# Editing a nanobody against a Rhizobiaceae acylphosphatase

The target is an acylphosphatase from Rhizobiaceae: MDMVADFTFKGSLVCESFLGFARHRAARLDLQLDIARCDDASARMSVTGAEALVDMFEMACSLGPYDCLITDIERTDRSS

The starting nanobody, numbered sequentially rather than by an antibody scheme: QVQLQESGGGLVQPGGSLRLSCAASGFTIRDDHLYWVRQAPEKGLEWVSTISAGEGYKYYKDSVKGRFTVSRDNAKNTLYLQMNSLKPEDAAQYYCARYVPDDDDPFSDKYRGQGTQVTVSS

Folding the sequences together gives this model.
Amino acid sequence: MDMVADFTFKGSLVCESFLGFARHRAARLDLQLDIARCDDASARMSVTGAEALVDMFEMACSLGPYDCLITDIERTDRSS
Amino acid sequence: QVQLQESGGGLVQPGGSLRLSCAASGFTIRDDHLYWVRQAPEKGLEWVSTISAGEGYKYYKDSVKGRFTVSRDNAKNTLYLQMNSLKPEDAAQYYCARYVPDDDDPFSDKYRGQGTQVTVSS
Repeated sequence: MDMVADFTFKGSLVCESFLGFARHRAARLDLQLDIARCDDASARMSVTGAEALVDMFEMACSLGPYDCLITDIERTDRSS
Repeated sequence: QVQLQESGGGLVQPGGSLRLSCAASGFTIRDDHLYWVRQAPEKGLEWVSTISAGEGYKYYKDSVKGRFTVSRDNAKNTLYLQMNSLKPEDAAQYYCARYVPDDDDPFSDKYRGQGTQVTVSS
């Protein structure tokens, strides 16, 4: 039932703000979040948990905090 | 007061098309992030599509990419979901909603309408 999704969120990011937002959403959704990297243009991370909740994480992060703009998302799913 | 009202659901055959509408009142849809979720019997809520405030960036769950299109008509204050190539797995009650990122429960039912039923059967 659990899956792993690898995300690259692309756009205009303030990393401290975006990663804090992502960590908060993952905690609320009971997901495991592993941050790989973040810079002004992209953030890469892996998310582990139930598929429906990973989808909700993706939706929340696509909107992000007010000081970030996400314009594209790359997602690759792996079976856990 | 803020209200969302979904419509356009119905019975279609596999491969068919439907266009769902979500009429908004009490707020301007351009100013909010809006999304579609669906719920099949015995299942939880499943995110389908999002359109962002302002410029209107569009995001889709992978299983509906290429088949569904989210859009809005700011003059009619209405959000749409065009659903093509429908499959039995798409059958569900569909809701549109406002996304409230600062709320403890941003996917609460207080931010969505009553829903419209989509049934896919041969």

Every structure and outcome here is a computational prediction, and none is a lab measurement.

## 1. T50W, Y59V and D104E

The binder is altered by T50W, Y59V and D104E, and its predicted grip on the target is greatly loosened. In the starting CDR2, Thr50 rests against target Leu63, while Tyr59 lies against target Ser62 and Ile73 and hydrogen-bonds to the backbone of Ile70. In CDR3, the backbone of Asp104 hydrogen-bonds to target Arg28. The variant cannot be placed reliably. Tryptophan may crowd its site and valine may leave a gap, but no edit can be singled out.

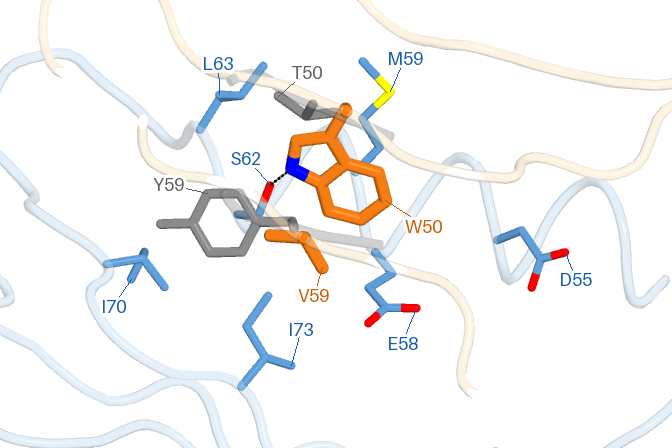
T50W and Y59V near target Ser62, Leu63, Ile70 and Ile73, with old side chains gray, new ones orange and target residues blue. Each close-up shows one of several predicted models, with close polar atoms joined by dashes; only those that persist from model to model count as bonds in the text.

## 2. D104G

D104G, applied to the starting binder, yields a looser predicted binder, with no dependable position on the target. Asp104 reaches target Arg28 through its backbone, which glycine also has, so that contact alone does not explain the loss. Perhaps the negative charge helps near the arginine, or glycine leaves CDR3 too mobile.

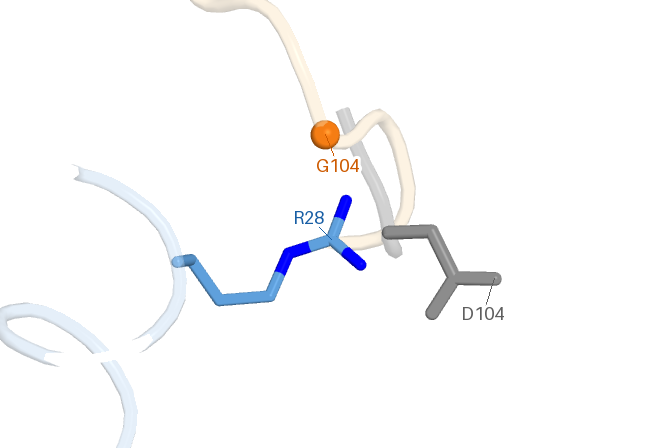
D104G beside target Arg28.

## 3. H33W

The H33W variant is predicted to bind less tightly than the working design, which is still the starting sequence. His33, in CDR1, sits against target Leu63. Where the tryptophan goes is uncertain, but one reasonable reading is that its larger ring system lacks room there.

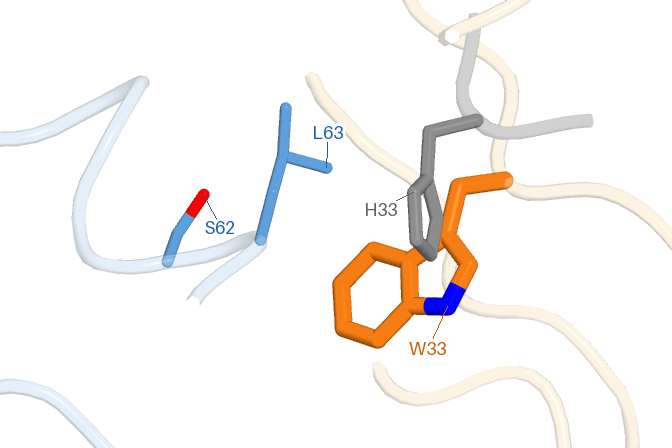
H33W with target Ser62 and Leu63.

## 4. T50F, S52I and F107I

Following T50F, S52I and F107I, the modelled complex shows severely impaired binding. Beforehand, binder Thr50 contacts target Leu63, nearby Ser52 in CDR2 only grazes it, and Phe107 in CDR3 lies across target Met56 and Met59. No trustworthy arrangement emerges afterward. Methionines pair well with aromatic rings, so losing the ring at 107 could matter, as could added bulk in CDR2.

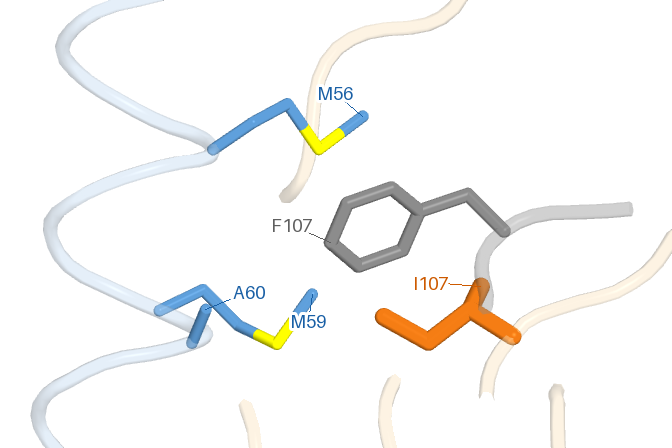
F107I near target Met56, Met59 and Ala60, with the variant laid onto the earlier design's pose.

## 5. H33I, P106Y and F107W

Relative to the working design, the combination of H33I, P106Y and F107W is expected to bind far worse. The edits replace the binder's histidine against target Leu63, its CDR3 proline against Arg25, and its phenylalanine against Met56 and Met59. The new contacts are unresolved. Proline restricts backbone shape, so removing it while adding bulky aromatics may distort the loop, although H33I could also contribute.

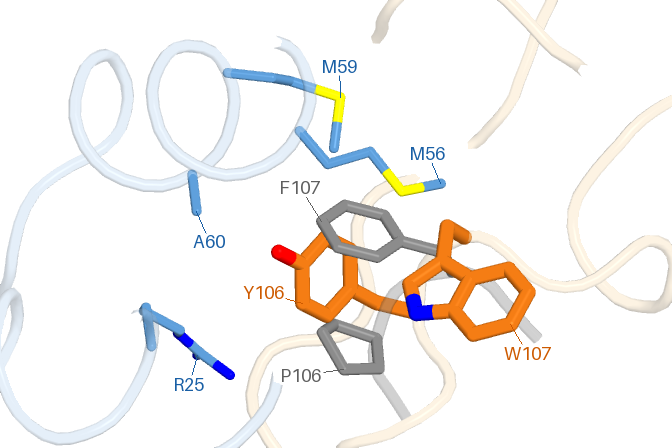
F107W and P106Y with target Arg25, Met56, Met59 and Ala60.

## 6. F107W

The F107W variant is set against the working design, and its predicted binding is about the same. Trp107 keeps the contacts with target Met56 and Met59 and also reaches Leu29 and Ala60. This hydrophobic patch seems to accept a larger aromatic without rewarding it, so F107W alone does not account for variant 5. The edit is not carried forward.

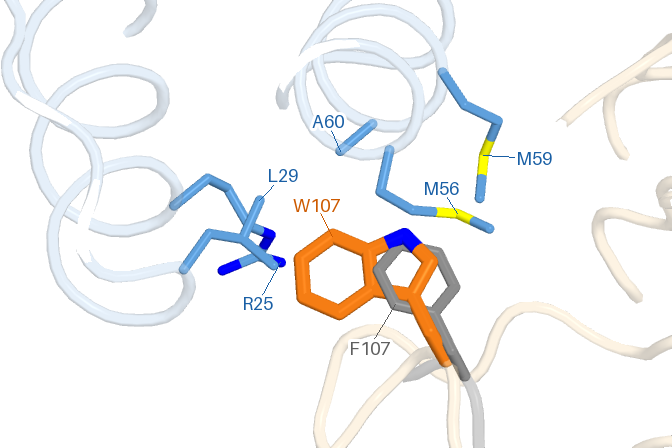
F107W among target Arg25, Leu29, Met56, Met59 and Ala60.

## 7. H33I, T50E and F107I

Altering the binder by H33I, T50E and F107I sharply weakens its computed grip. Binder His33 and Thr50 originally both meet target Leu63, and Phe107 covers target Met56 and Met59. The variant has no clear docking geometry. A glutamate buried against leucine would give up water without gaining a charged partner, which is a plausible cost, but either isoleucine may share the blame.

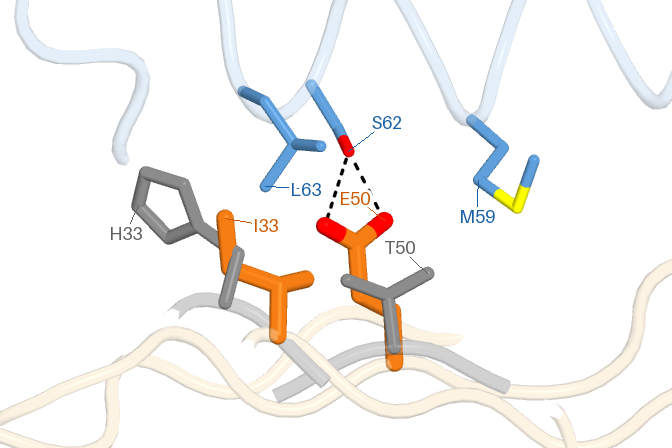
T50E and H33I near target Met59, Ser62 and Leu63.

## 8. H33V, Y57H and D104Y

H33V, Y57H and D104Y together yield a binder modelled as looser than the working design. Tyr57, in CDR2, normally lies against target Leu69 and Thr71, while binder His33 meets target Leu63 and binder Asp104 bonds to target Arg28. A smaller, more polar histidine may cover Leu69 less well. With the variant's placement uncertain and the edits combined, that remains a guess.

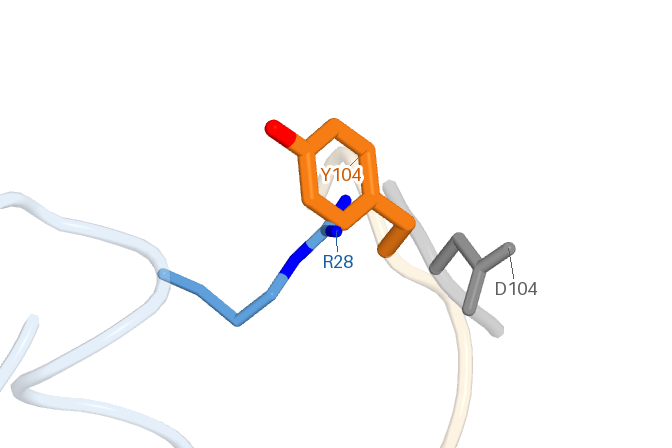
D104Y beside target Arg28, with the variant superimposed on the earlier design's pose.

## 9. P101G

The P101G variant is expected to hold the target less tightly than the working design. Pro101, in CDR3, only brushes target Phe21 and Arg25, and the glycine version settles into no reliable pose. Such light contact explains little. More likely, exchanging the most constrained residue for the most flexible makes the loop's binding shape harder to maintain.

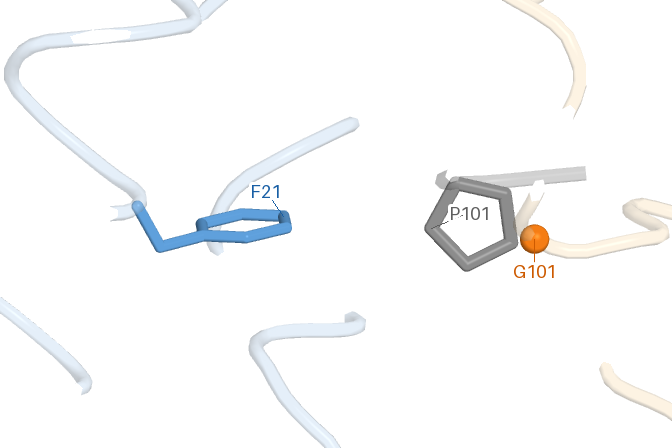
P101G near target Phe21.

## 10. S52N, G54R and Y59F

Following S52N, G54R and Y59F, all in CDR2, the complex shows greatly improved predicted binding, and this becomes the working design. Phe59 gives up the tyrosine's hydrogen bond to the backbone of target Ile70. Its ring keeps target Ser62 and Ile73 and now also lies along Ile70, Thr71 and Asp72. Position 52 trades a faint contact with target Leu63 for faint ones with Leu69 and Ile70, and binder Arg54 finds no lasting partner.

CDR3 adjusts too. Binder Tyr99 gains a hydrogen bond to the backbone of target Gly64, and binder Phe107 leaves target Met56 while picking up Arg25 and Leu63. Closer seating of the ring at 59 may help, but this variant cannot apportion the credit.

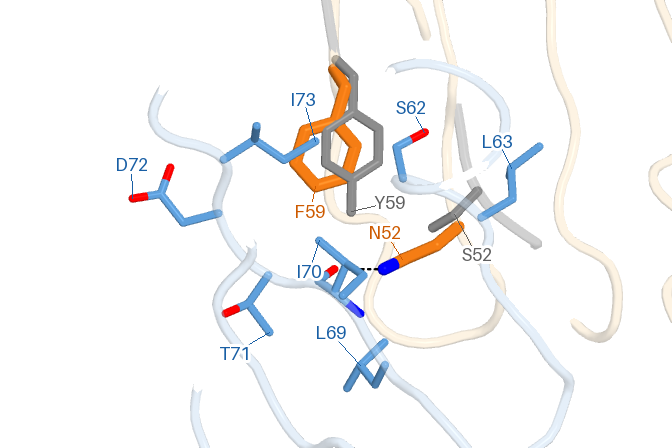
Y59F and S52N with target Ser62, Leu63 and Leu69 through Ile73.

## 11. N52F

Relative to the new working design, N52F is predicted to bind far worse. Where Asn52 only skims target Leu69 and Ile70, Phe52 presses against target Ser62, Leu63 and Leu69. More contact is therefore no guarantee of a better design. The ring may wedge into a space suited to a small polar residue and disturb the fit around it.

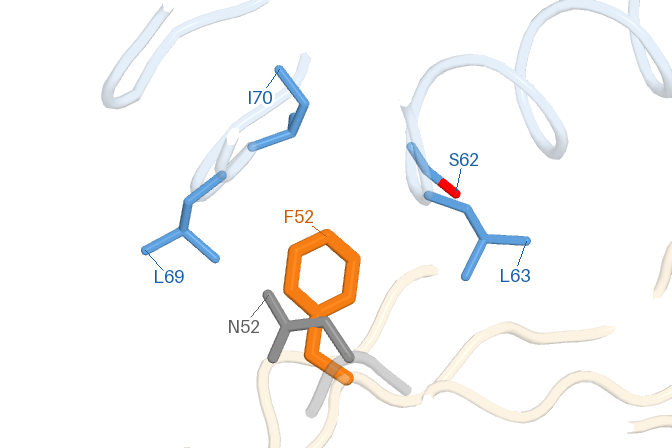
N52F among target Ser62, Leu63, Leu69 and Ile70.

## 12. F59Y

Set against the working design, the F59Y variant has inferior computed binding. Tyr59 recovers its hydrogen bond to the backbone of target Ile70 but loses the packing against Thr71 and Asp72. This isolates position 59 and supports Y59F as part of the gain in variant 10. The hydroxyl must shed water to form its bond, and it may also hold the ring away from the target strand. Phe59 stays.

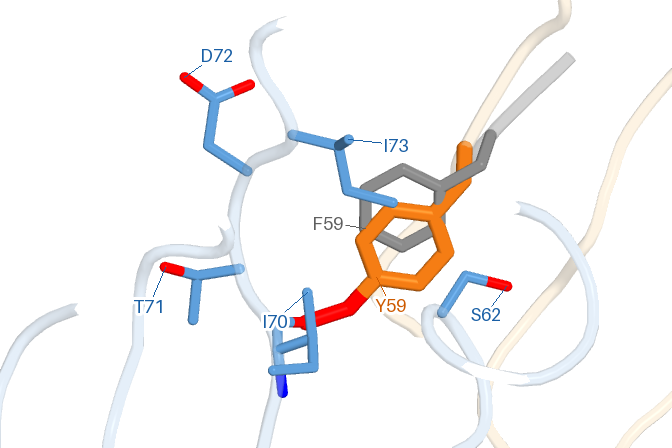
F59Y with target Ser62 and Ile70 through Ile73.

## 13. T50F, Y99M and F107W

The binder is altered by T50F, Y99M and F107W, and its modelled hold is much weaker, with no convincing placement. In the working design, Thr50 hydrogen-bonds to target Ser62 and touches Leu63. Binder Tyr99 lies against target Leu63 and Gly64, bonding to the latter's backbone, and binder Phe107 contacts target Arg25, Met59, Ala60 and Leu63. Because F107W was tolerated earlier, the lost hydroxyls and changed shapes at 50 and 99 are likelier causes, though that test used a different background.

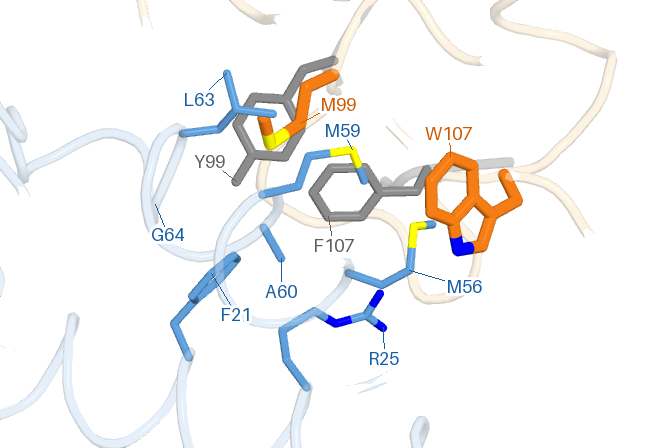
F107W and Y99M near target Arg25, Met59, Leu63 and Gly64, with the variant overlaid on the earlier design's pose.

## 14. H33G

H33G yields a much tighter predicted binder and is carried into the working design. His33 sat against target Leu63, whereas Gly33 hardly reaches it. New contacts appear elsewhere: framework Leu45 meets target Met56, and Glu55 in CDR2 meets target Leu69. Removing the side chain may let the nanobody settle more closely, or let CDR1 adopt a better backbone shape. Either reading fits the loss with tryptophan and the poor showing of the variants containing isoleucine or valine here.

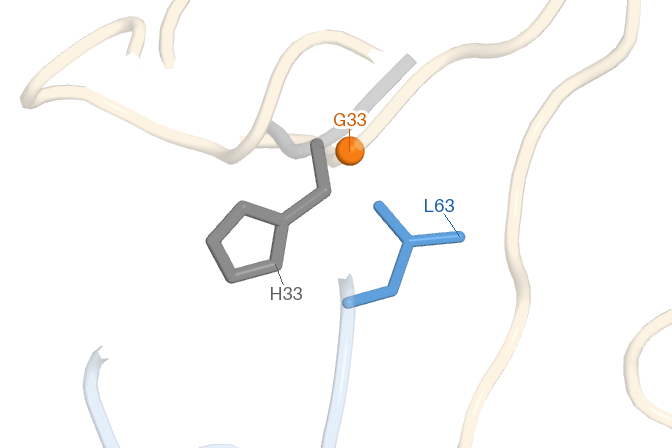
H33G beside target Leu63.

## 15. Y57S

The Y57S variant is computed to bind less tightly than this working design. The ring of Tyr57 covers target Leu69 and Thr71, while Ser57 makes only glancing contact with target Ile70 and Thr71. Serine keeps a hydroxyl but lacks the reach and broad face of the ring, which appear to be what this site uses.

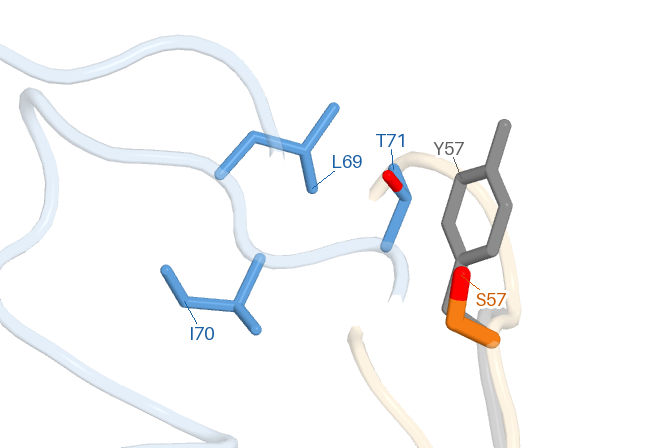
Y57S with target Leu69, Ile70 and Thr71.

## 16. G33H, N52S and F59Y

Following G33H, N52S and F59Y, predicted binding is heavily impaired and the pose shifts. His33 again leans on target Leu63. Ser52 loses the hydrogen bond that Asn52 now makes to the backbone of target Ile70. Tyr59 bonds to the backbones of target Ser62 and Ile70 but no longer lies along Thr71 through Ile73.

Elsewhere, binder Leu45, Thr50 and Glu55 lose their respective links to target Met56, Ser62 and Leu69. New contacts, including a salt bridge from binder Asp104 to target Arg28, do not compensate. Only G54R separates this variant from the start, so that edit alone cannot deliver the accumulated gain.

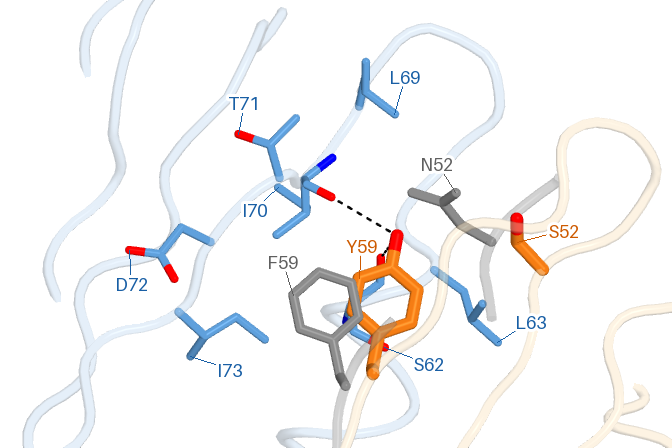
F59Y and N52S with target Ser62, Leu63 and Leu69 through Ile73.

## 17. L34I, T50Q and P106W

Relative to the working design, the variant with L34I, T50Q and P106W is expected to bind far worse. In CDR1, Ile34 loses the leucine's slight touch on target Leu63. Gln50 retains the interactions with target Ser62 and Leu63 and adds Met59. Trp106 reaches target Arg25, Met56, Met59 and Ala60, where the working design's proline has no persistent contact.

Despite further gains in CDR3, binder Tyr99 loses its bond to target Gly64, and binder Phe107 and Leu45 part from target Arg25 and Met56, respectively. The tryptophan may compete for the surface Phe107 uses, but the edits are not tested separately.

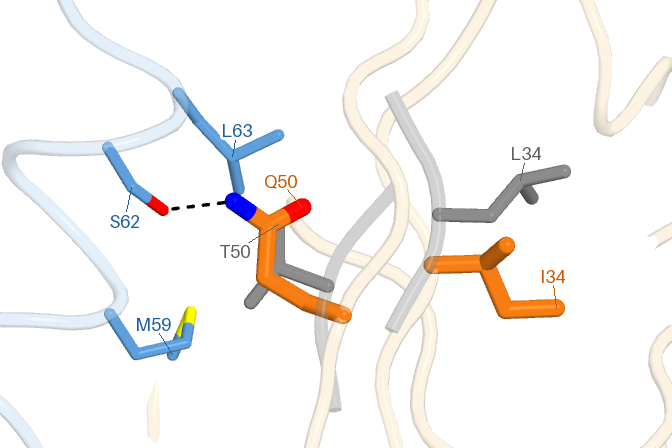
T50Q and L34I near target Met59, Ser62 and Leu63.

## 18. F59Y

F59Y, now in the Gly33 background, is set against the working design, and its predicted binding is inferior. Tyr59 hydrogen-bonds to the backbones of target Ile70 and Thr71 but stops packing against Thr71. Binder Tyr99 gains contact with target Gly64, while binder Leu45 loses target Met56. As in variant 12, added hydrogen bonding apparently fails to repay a poorer fit.

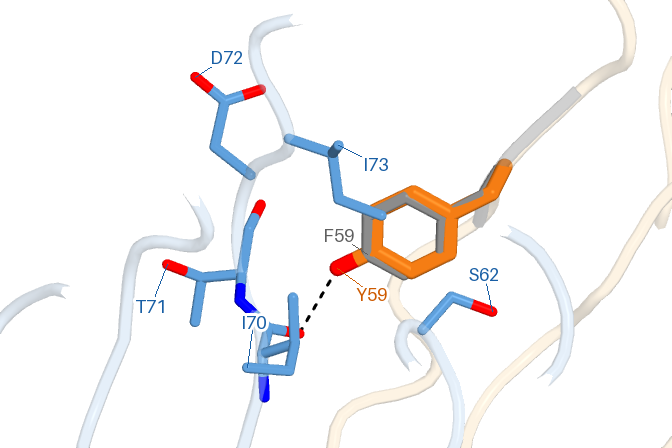
F59Y alongside target Ser62, Ile70, Thr71, Asp72 and Ile73.

## The final design and what the target wants

The best design is variant 14, which carries H33G, S52N, G54R and Y59F. Its interface is confidently modelled, and it is predicted to bind far better than the start.

Final sequence: QVQLQESGGGLVQPGGSLRLSCAASGFTIRDDGLYWVRQAPEKGLEWVSTINAREGYKFYKDSVKGRFTVSRDNAKNTLYLQMNSLKPEDAAQYYCARYVPDDDDPFSDKYRGQGTQVTVSS

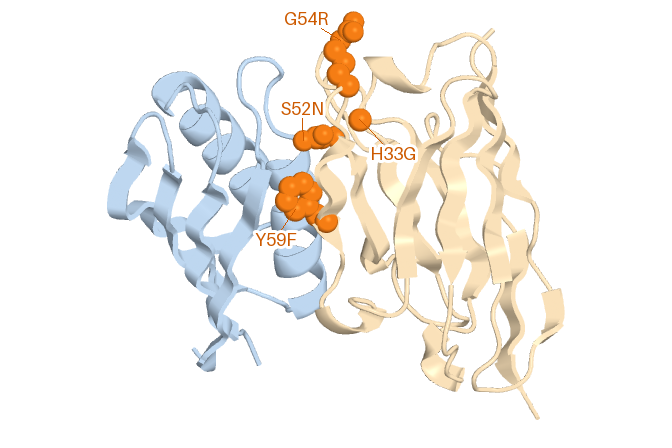
The whole final complex, with the target pale blue, the binder pale orange and side chains that differ from the start as orange spheres.

The predictions favor aromatic cover over the target helix bearing Met56, Met59 and Leu63. Binder Tyr35, Trp47, Tyr99 and Phe107 supply it, helped by Leu45, and Tyr99 also bonds to the backbone of target Gly64. Salt bridges join binder Lys61 to target Asp55 and binder Asp105 to target Arg28, though neither is tested by an edit.

Along target Leu69 through Ile73, they favor phenylalanine over tyrosine at binder position 59, an aromatic ring at 57, and a small polar residue such as asparagine at 52. Facing target Leu63, they favor little bulk: glycine at 33 and probably threonine at 50, whose replacements all fare badly but always accompany other edits.

They disfavor large side chains at binder positions 33 and 52 and, at least in the starting background, glycine at 101 or 104. Extra contacts or hydrogen bonds appear to be a poor trade when they disturb how the rest of the binder sits.